# Designing a nanobody against a KEOPS complex subunit

The target is a KEOPS complex subunit from Candidatus Marsarchaeota: MEAKWHLNLKMFFNDRILASKVNKILLVDVKDLPPDTTFEQKVCDTLLIVQCSSRSSKTFRSTIDSFLEDLQLCLKILVDKE

The starting nanobody, numbered sequentially along its chain: QVQLQESGGGLVQPGGSLRLSCAASGFTFSKRHMYWVRQAPEKGLEWVSTILAEDGETYYKDSVKGRFTVSRDNAKNTLYLQMNSLKPEDAAQYYCATGNGPLTSFAYRGQGTQVTVSS

Co-folded model of the target and the binder:
């Protein structure tokens, strides 16, 4: 309830199909998150919104780091394909 | 405790085929995206293919598209990679991989299986 760390990330894409595919690839079952951390992800048209909050600085940082690592892979899969 | 075990690698001539298998345990296999990655000597880990949990949609690195086919059997908790028309540049240690929940794509991988392509 008393989360201290918050992130609201908005990513705009030129193409709604790309936004939808990025959302699909990044969207997974969240059952392994600690109870003091929330992570929400949704897409609306060309906009992907990610919201993360946590009581723990360590958990917050590791969750964001993992998301960015996954995003980098996702872009490699969909755009760069190298 | 996630466990992944690859098998099916071997020595094959250029143009040949191999089928890799990955036995999975310790997690709800059907709810995880699964990945094939590979590592050649002196190179970093390279993404090869992905199969999504939701609808089973597949994605491939451009250099393997049309030659490799990823598939999964959720009843057997097994991931497969059918590799056809193998080339020398495909030679590598192949790993199956998954994340730890929603956000870690390659947090877990097995010991790998070696694919060698030589004439």
């Amino acid at each position: 309830m008393e989360a201290k760390w918050h992130l609201n990330l908005k990513m705009f894409f030129n193409d709604r199909i790309l936004a939808s595919k990025v959302n699909k690839i990044l969207l997974v079952d969240v059952k392994d998150l600690p109870p003091d951390t929330t992570f929400e992800q949704k897409v609306c048209d060309t906009l992907l919104i990610v919201q993360c909050s946590s009581r723990s600085s360590k958990t917050f940082r590791s969750t964001i780091d993992s998301f960015l690592e996954d995003l980098q892979l996702c872009l490699k899969i969909l755009v760069d394909k190298e | 405790q996630v466990q992944l075990q690859e098998s099916g690698g071997g020595l094959v001539q250029p143009g040949g085929s191999l089928r890799l298998s990955c036995a999975a345990s310790g997690f709800t296999f059907s709810k995880r995206h699964m990945y094939w990655v590979r590592q050649a000597p002196e190179k970093g880990l390279e993404w090869v293919s992905t199969i999504l949990a939701e609808d089973g949609e597949t994605y491939y690195k451009d250099s393997v598209k049309g030659r490799f086919t990823v598939s999964r059997d959720n009843a057997k908790n097994t991931l497969y990679l059918q590799m056809n028309s193998l080339k020398p540049e495909d030679a590598a240690q192949y790993y199956c991989a998954t994340g730890n929940g929603p956000l870690t794509s390659f947090a877990y991988r097995g010991q790998g299986t070696q694919v060698t392509v030589s004439s």

Every structure and binding effect described here is computed, not measured.

## The loops facing target K24 and D70

The first candidate changes the binder with H33→W and E57→Q. H33, in CDR1, hydrogen-bonds to the backbone of target K24 and I25, while E57, in CDR2, forms a salt bridge with that lysine. Following these changes, the binder is predicted to bind less tightly, so the starting design remains the incumbent, the best so far. No reliable pose emerges. Tryptophan may be too bulky, and glutamine gives up a charge pair.

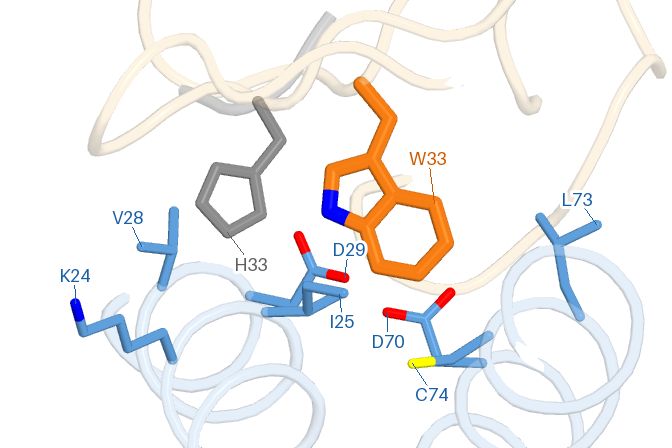
H33→W near target K24, I25 and V28, with the old side chain gray, the new one orange and target residues blue. The close-ups each come from a single predicted structure, whose polar contacts are dashed; the discussion ignores those that don't recur across predictions.

Next come P102→M, T104→R and S105→A, in CDR3. P102 rests against target V28 and V30. T104 and S105 both hydrogen-bond to target D70 through their backbones, and S105 adds its hydroxyl. At a glance, the set looks neutral for predicted binding, and it is not kept. M102 and R104 only graze the target, while A105 retains its backbone bond. The hydroxyl may be dispensable, although the changes could offset one another.

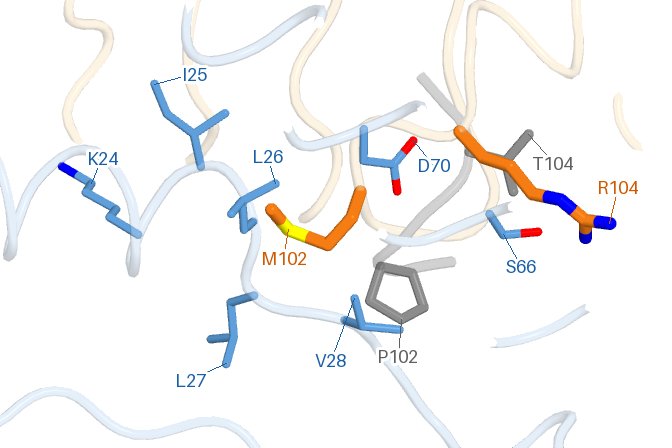
P102→M and T104→R near target V28, S66 and D70, with the old binder laid onto the new pose.

N100→D and T104→I replace an asparagine that brushes target D32 and the threonine bonded to target D70. For modelled binding, the pair is harmful. The pose is uncertain, but repulsion between the new aspartate and target D32 is one possible cause.

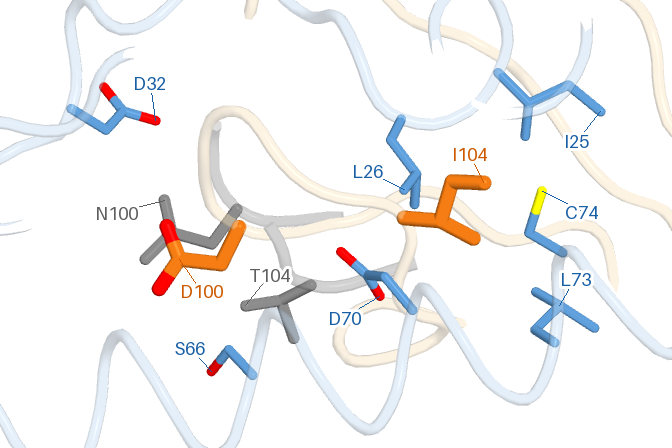
T104→I and N100→D, laid onto the earlier pose near target D32, S66 and D70.

T104→D and F106→D alter the same threonine and a ring that lies against target L73. With these changes, the binder is expected to hold less tightly, and it cannot be placed with confidence. Carboxylates probably suit neither the target's acidic D70 nor its nonpolar L73.

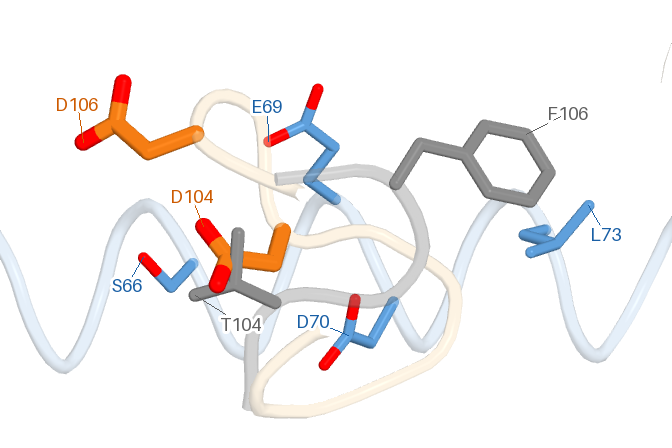
T104→D and F106→D, laid onto the earlier pose near target E69, D70 and L73.

## The middle of CDR3

L103→F and F106→L swap two hydrophobic residues. L103 nestles among target F39, T63, S66 and F67, and F106 touches target L73. The swap seems to help predicted binding, and this candidate becomes the incumbent. L106 keeps the leucine contact, while F103 only skims target S66 and D70 in this model. Binder Y35 and W47 gain packing with target I77 and K81, respectively. The contacts do not clearly explain the gain.

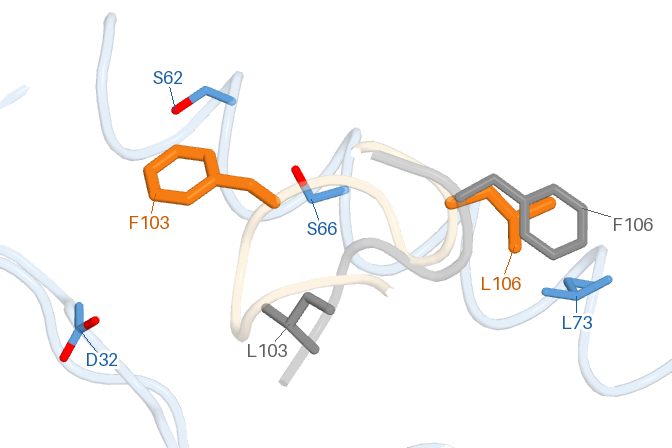
L103→F and F106→L near target S66 and L73, with the old binder laid onto the new pose.

N100→R, P102→R and T104→N change residues that now make only glancing contact, the first two near target D32 and the third near target S66 and D70. For computed binding, the set is strongly beneficial, and all three are carried forward. R102 hydrogen-bonds to target Q41 and the backbone of target L26, lies against target F39, and bonds to target D32 through its own backbone. N104 bonds to target S66 and, through its backbone, D70. R100 stays peripheral. The new hydrogen bonds probably matter, but this candidate cannot apportion the credit.

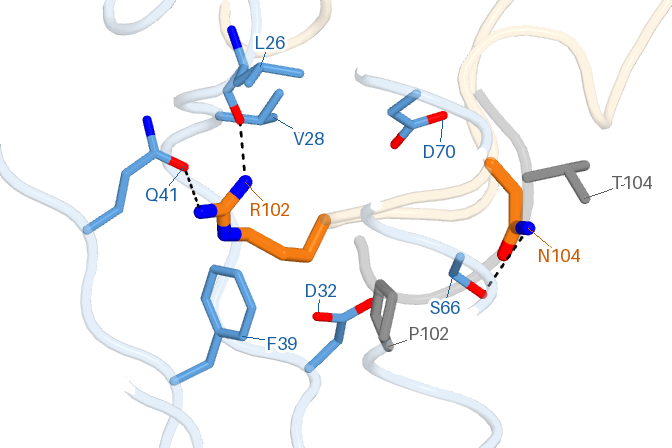
P102→R and T104→N near target L26, F39, Q41 and S66, with the old binder laid onto the new pose.

R100→M, N104→L and S105→F replace the arginine near target D32 and both residues bonded to target D70. After these changes, predicted binding is much weaker. M100 and L104 hardly engage, and F105 leans on target L73. The hydrogen bonds from 104 and 105 are gone, and nonpolar contact appears to be a poor substitute.

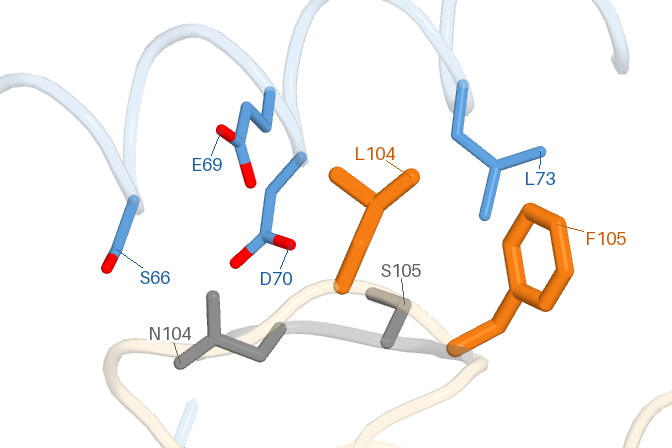
S105→F and N104→L beside target S66, E69, D70 and L73.

G101→L adds a side chain where glycine lightly touches target V28, V30 and D32. This single change appears to hurt modelled binding badly. L101 meets target D70 and L73 in a shifted pose, and binder H33, E57 and Y59 lose interactions with target K24 or I25. Glycine's small size or backbone freedom probably lets the loop seat itself.

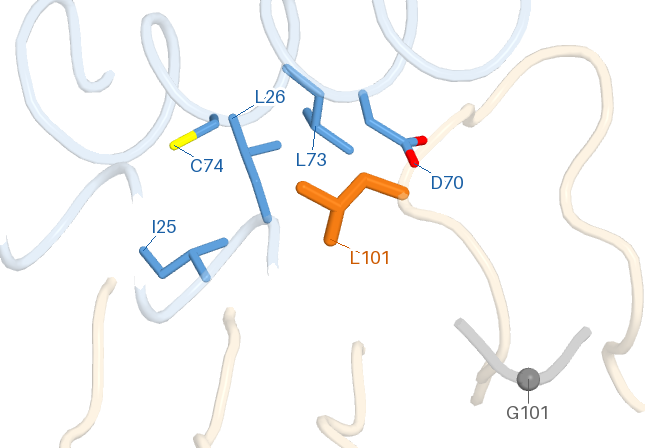
G101→L near target I25, D70 and L73, with the old binder laid onto the new pose.

E57→A, R102→G and S105→H alter the partners of target K24, Q41 and D70, respectively. For predicted binding, the combination is harmful. A57 loses the salt bridge, G102 makes only faint contacts, and H105 keeps the backbone bond but not the side-chain one. The lost polar interactions are a likely cause.

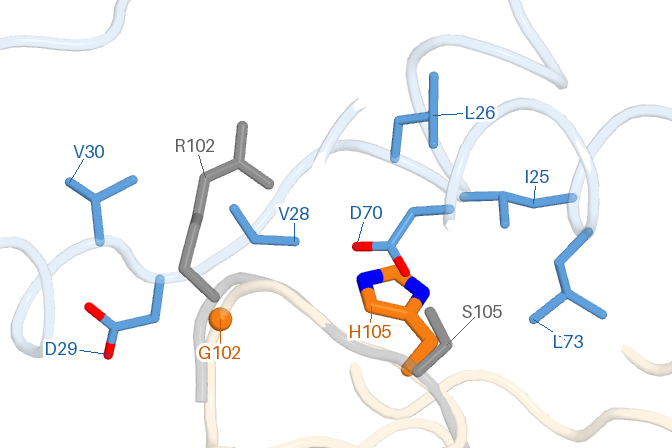
R102→G and S105→H near target L26, V28 and D70.

## Around target L73 and V28

Y35→M and L106→W change two residues that press against target L73. With both in place, the binder is expected to bind far less tightly. M35 still reaches that leucine, but W106 finds no lasting contact, and binder L52, Y59 and R102 each lose an interaction. Tryptophan may be too large for this spot.

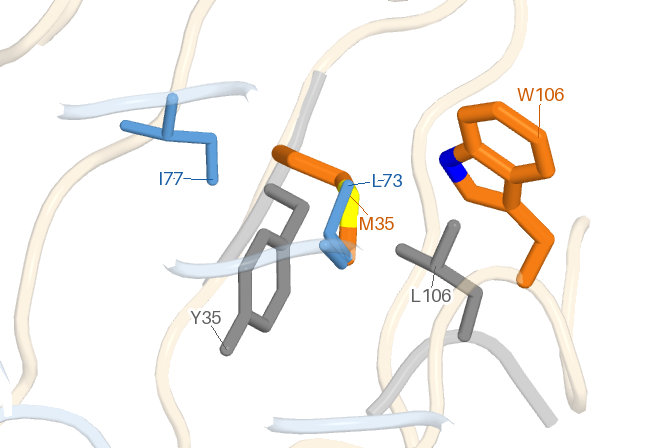
Y35→M and L106→W beside target L73 and I77.

The next candidate carries E57→D, R102→D and F103→W. E57 pairs with target K24, R102 spans target L26, D32 and Q41, and in this incumbent F103 sits among target F39, T63, S66 and F67. In brief, the set seems very damaging to predicted binding. No dependable pose is found, though reversing a charge near target D32 is a plausible contributor.

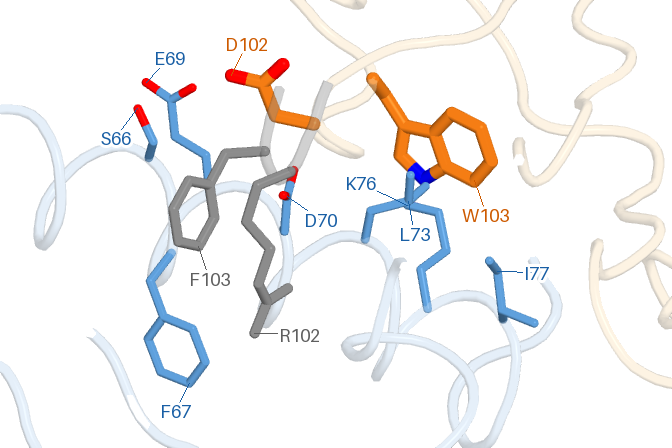
F103→W and R102→D, laid onto the earlier pose near target S66, F67 and D70.

R32→M changes a CDR1 arginine that only brushes target V30. For modelled binding it is beneficial, and it joins the incumbent. M32 settles against target V28, which binder R102 now touches too. A flexible nonpolar side chain probably suits this valine better than a charged one.

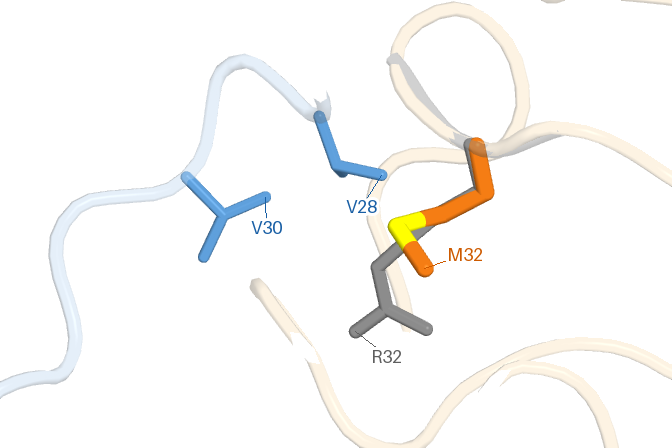
R32→M beside target V28 and V30.

Y35→M, L52→N and S105→W come together. Y35 touches target L73, L52 covers target K24 and I25, and S105 bonds to target D70. Following these changes, computed binding is much weaker, with no trustworthy pose. Lost hydrophobic packing at 52 and crowding at 105 are both possible.

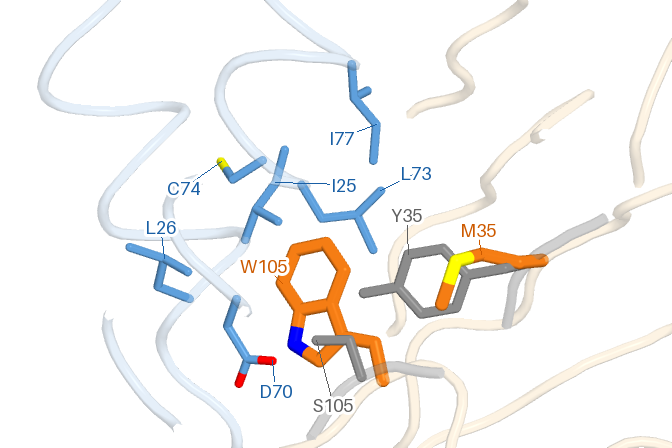
S105→W and Y35→M near target D70, L73 and I77.

H33→N accompanies the reversions F103→L and L106→F. H33 now bonds to the backbone of target I25 and L27, F103 occupies the patch around target F67, and L106 meets target L73. The trio looks very costly to predicted binding. The pose shifts, L103 joins F106 at target L73, and N33 keeps only the bond to target I25. Binder M32 and R102 also lose contacts, suggesting that CDR1 and CDR3 position each other.

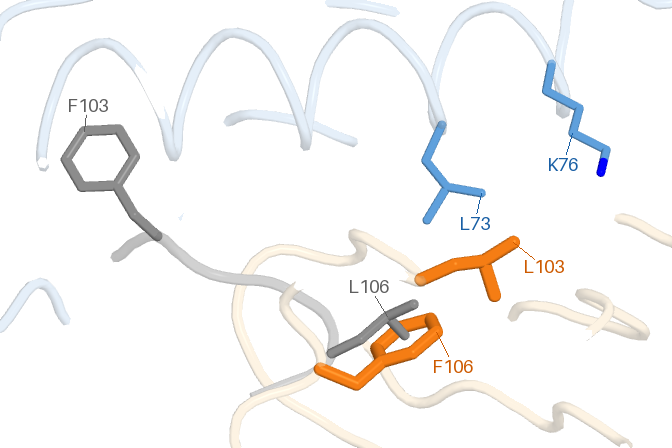
F103→L and L106→F near target L73 and K76, with the old binder laid onto the new pose.

## The polar contacts of CDR1 and CDR3

H33→N is now paired with N104→R, replacing that histidine and the asparagine bonded to target S66 and D70. For expected binding, this is very harmful. N33 again bonds only to target I25, R104 touches target S66 without bonding to it, and binder R102 loses its hold on target L26 through V28. Both N33 candidates disturb R102, which hints that histidine supports it, although neither isolates that change.

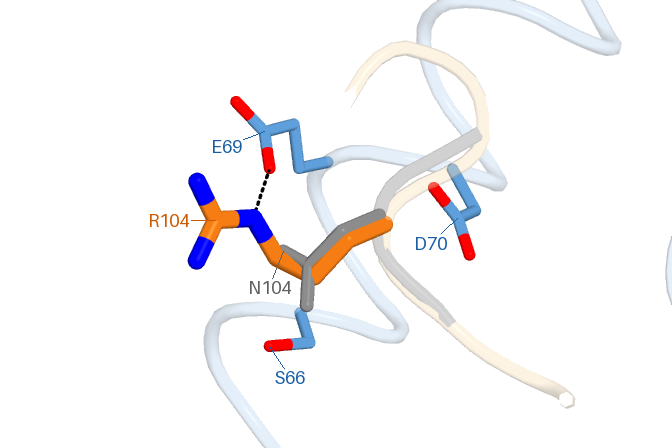
N104→R beside target S66, E69 and D70.

R102→P restores the starting proline where arginine engages target L26 through V28, D32, F39 and Q41. After this reversion, the binder is predicted to bind far less tightly. P102 touches just target L33, and binder M32, H33 and N104 each lose an interaction. This isolates the value of R102, whose reach and hydrogen-bond donors probably also steady its neighbours.

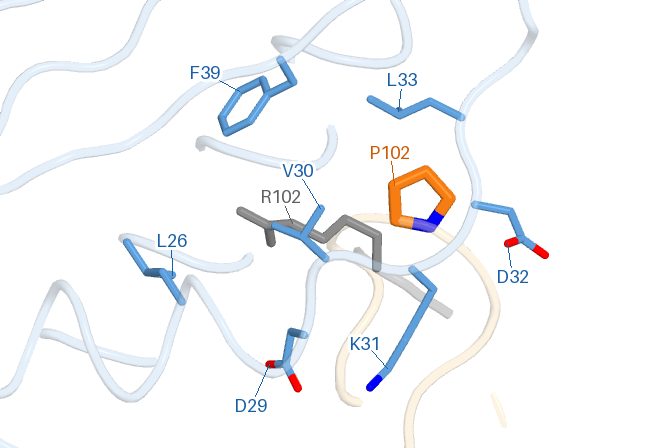
R102→P near target L26, D32, L33 and F39.

S105→T adds a methyl group to the serine bonded to target D70. The change seems to hurt modelled binding. T105 keeps those bonds and gains contact with target L73, while binder R102 loses its packing against target V28. Branching may nudge the loop, but the contacts offer no clear explanation.

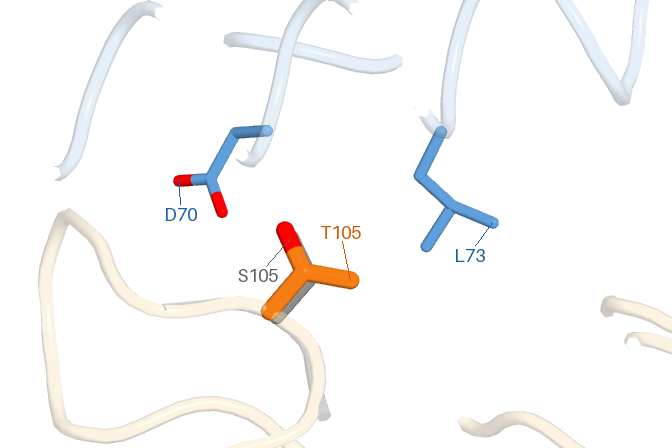
S105→T beside target D70 and L73.

## The whole interface

The best design carries R32→M, N100→R, P102→R, L103→F, T104→N and F106→L. It is predicted to bind far better than the start, with a confidently modelled interface.

Its sequence is: QVQLQESGGGLVQPGGSLRLSCAASGFTFSKMHMYWVRQAPEKGLEWVSTILAEDGETYYKDSVKGRFTVSRDNAKNTLYLQMNSLKPEDAAQYYCATGRGRFNSLAYRGQGTQVTVSS

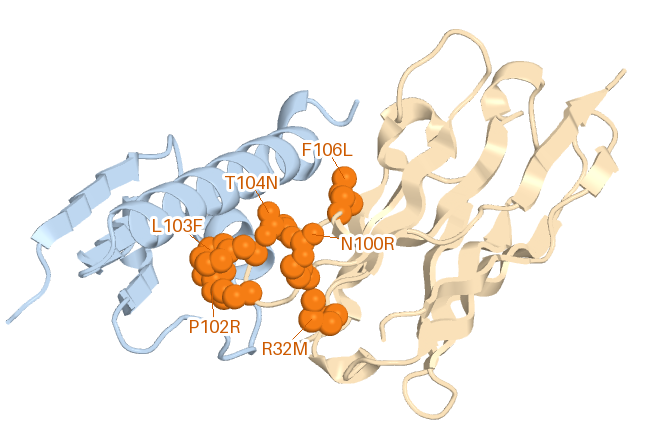
The final complex, with the target pale blue, the binder pale orange and side chains that differ from the start as orange spheres.

The predictions most directly favor a binder with arginine at 102 reaching target L26 and Q41, glycine at 101, methionine at 32 against target V28, and a small residue such as serine at 105 beside target D70. Evidence from combined changes also favors histidine at 33 for backbone hydrogen bonds, asparagine at 104 for target S66, phenylalanine at 103 near target F39 and F67, and tyrosine at 35 with leucine at 106 against target L73. The favored design also keeps its acidic D55 and E57 by target K24, and its L52 and Y59 packed against target I25.

The predictions disfavor added bulk at binder positions 101 and 105 and the loss of R102. Less certainly, they argue against new acidic residues in CDR3, tryptophan substitutions at the contact positions tried, and trading the hydrogen bonds to target S66 and D70 for nonpolar contact.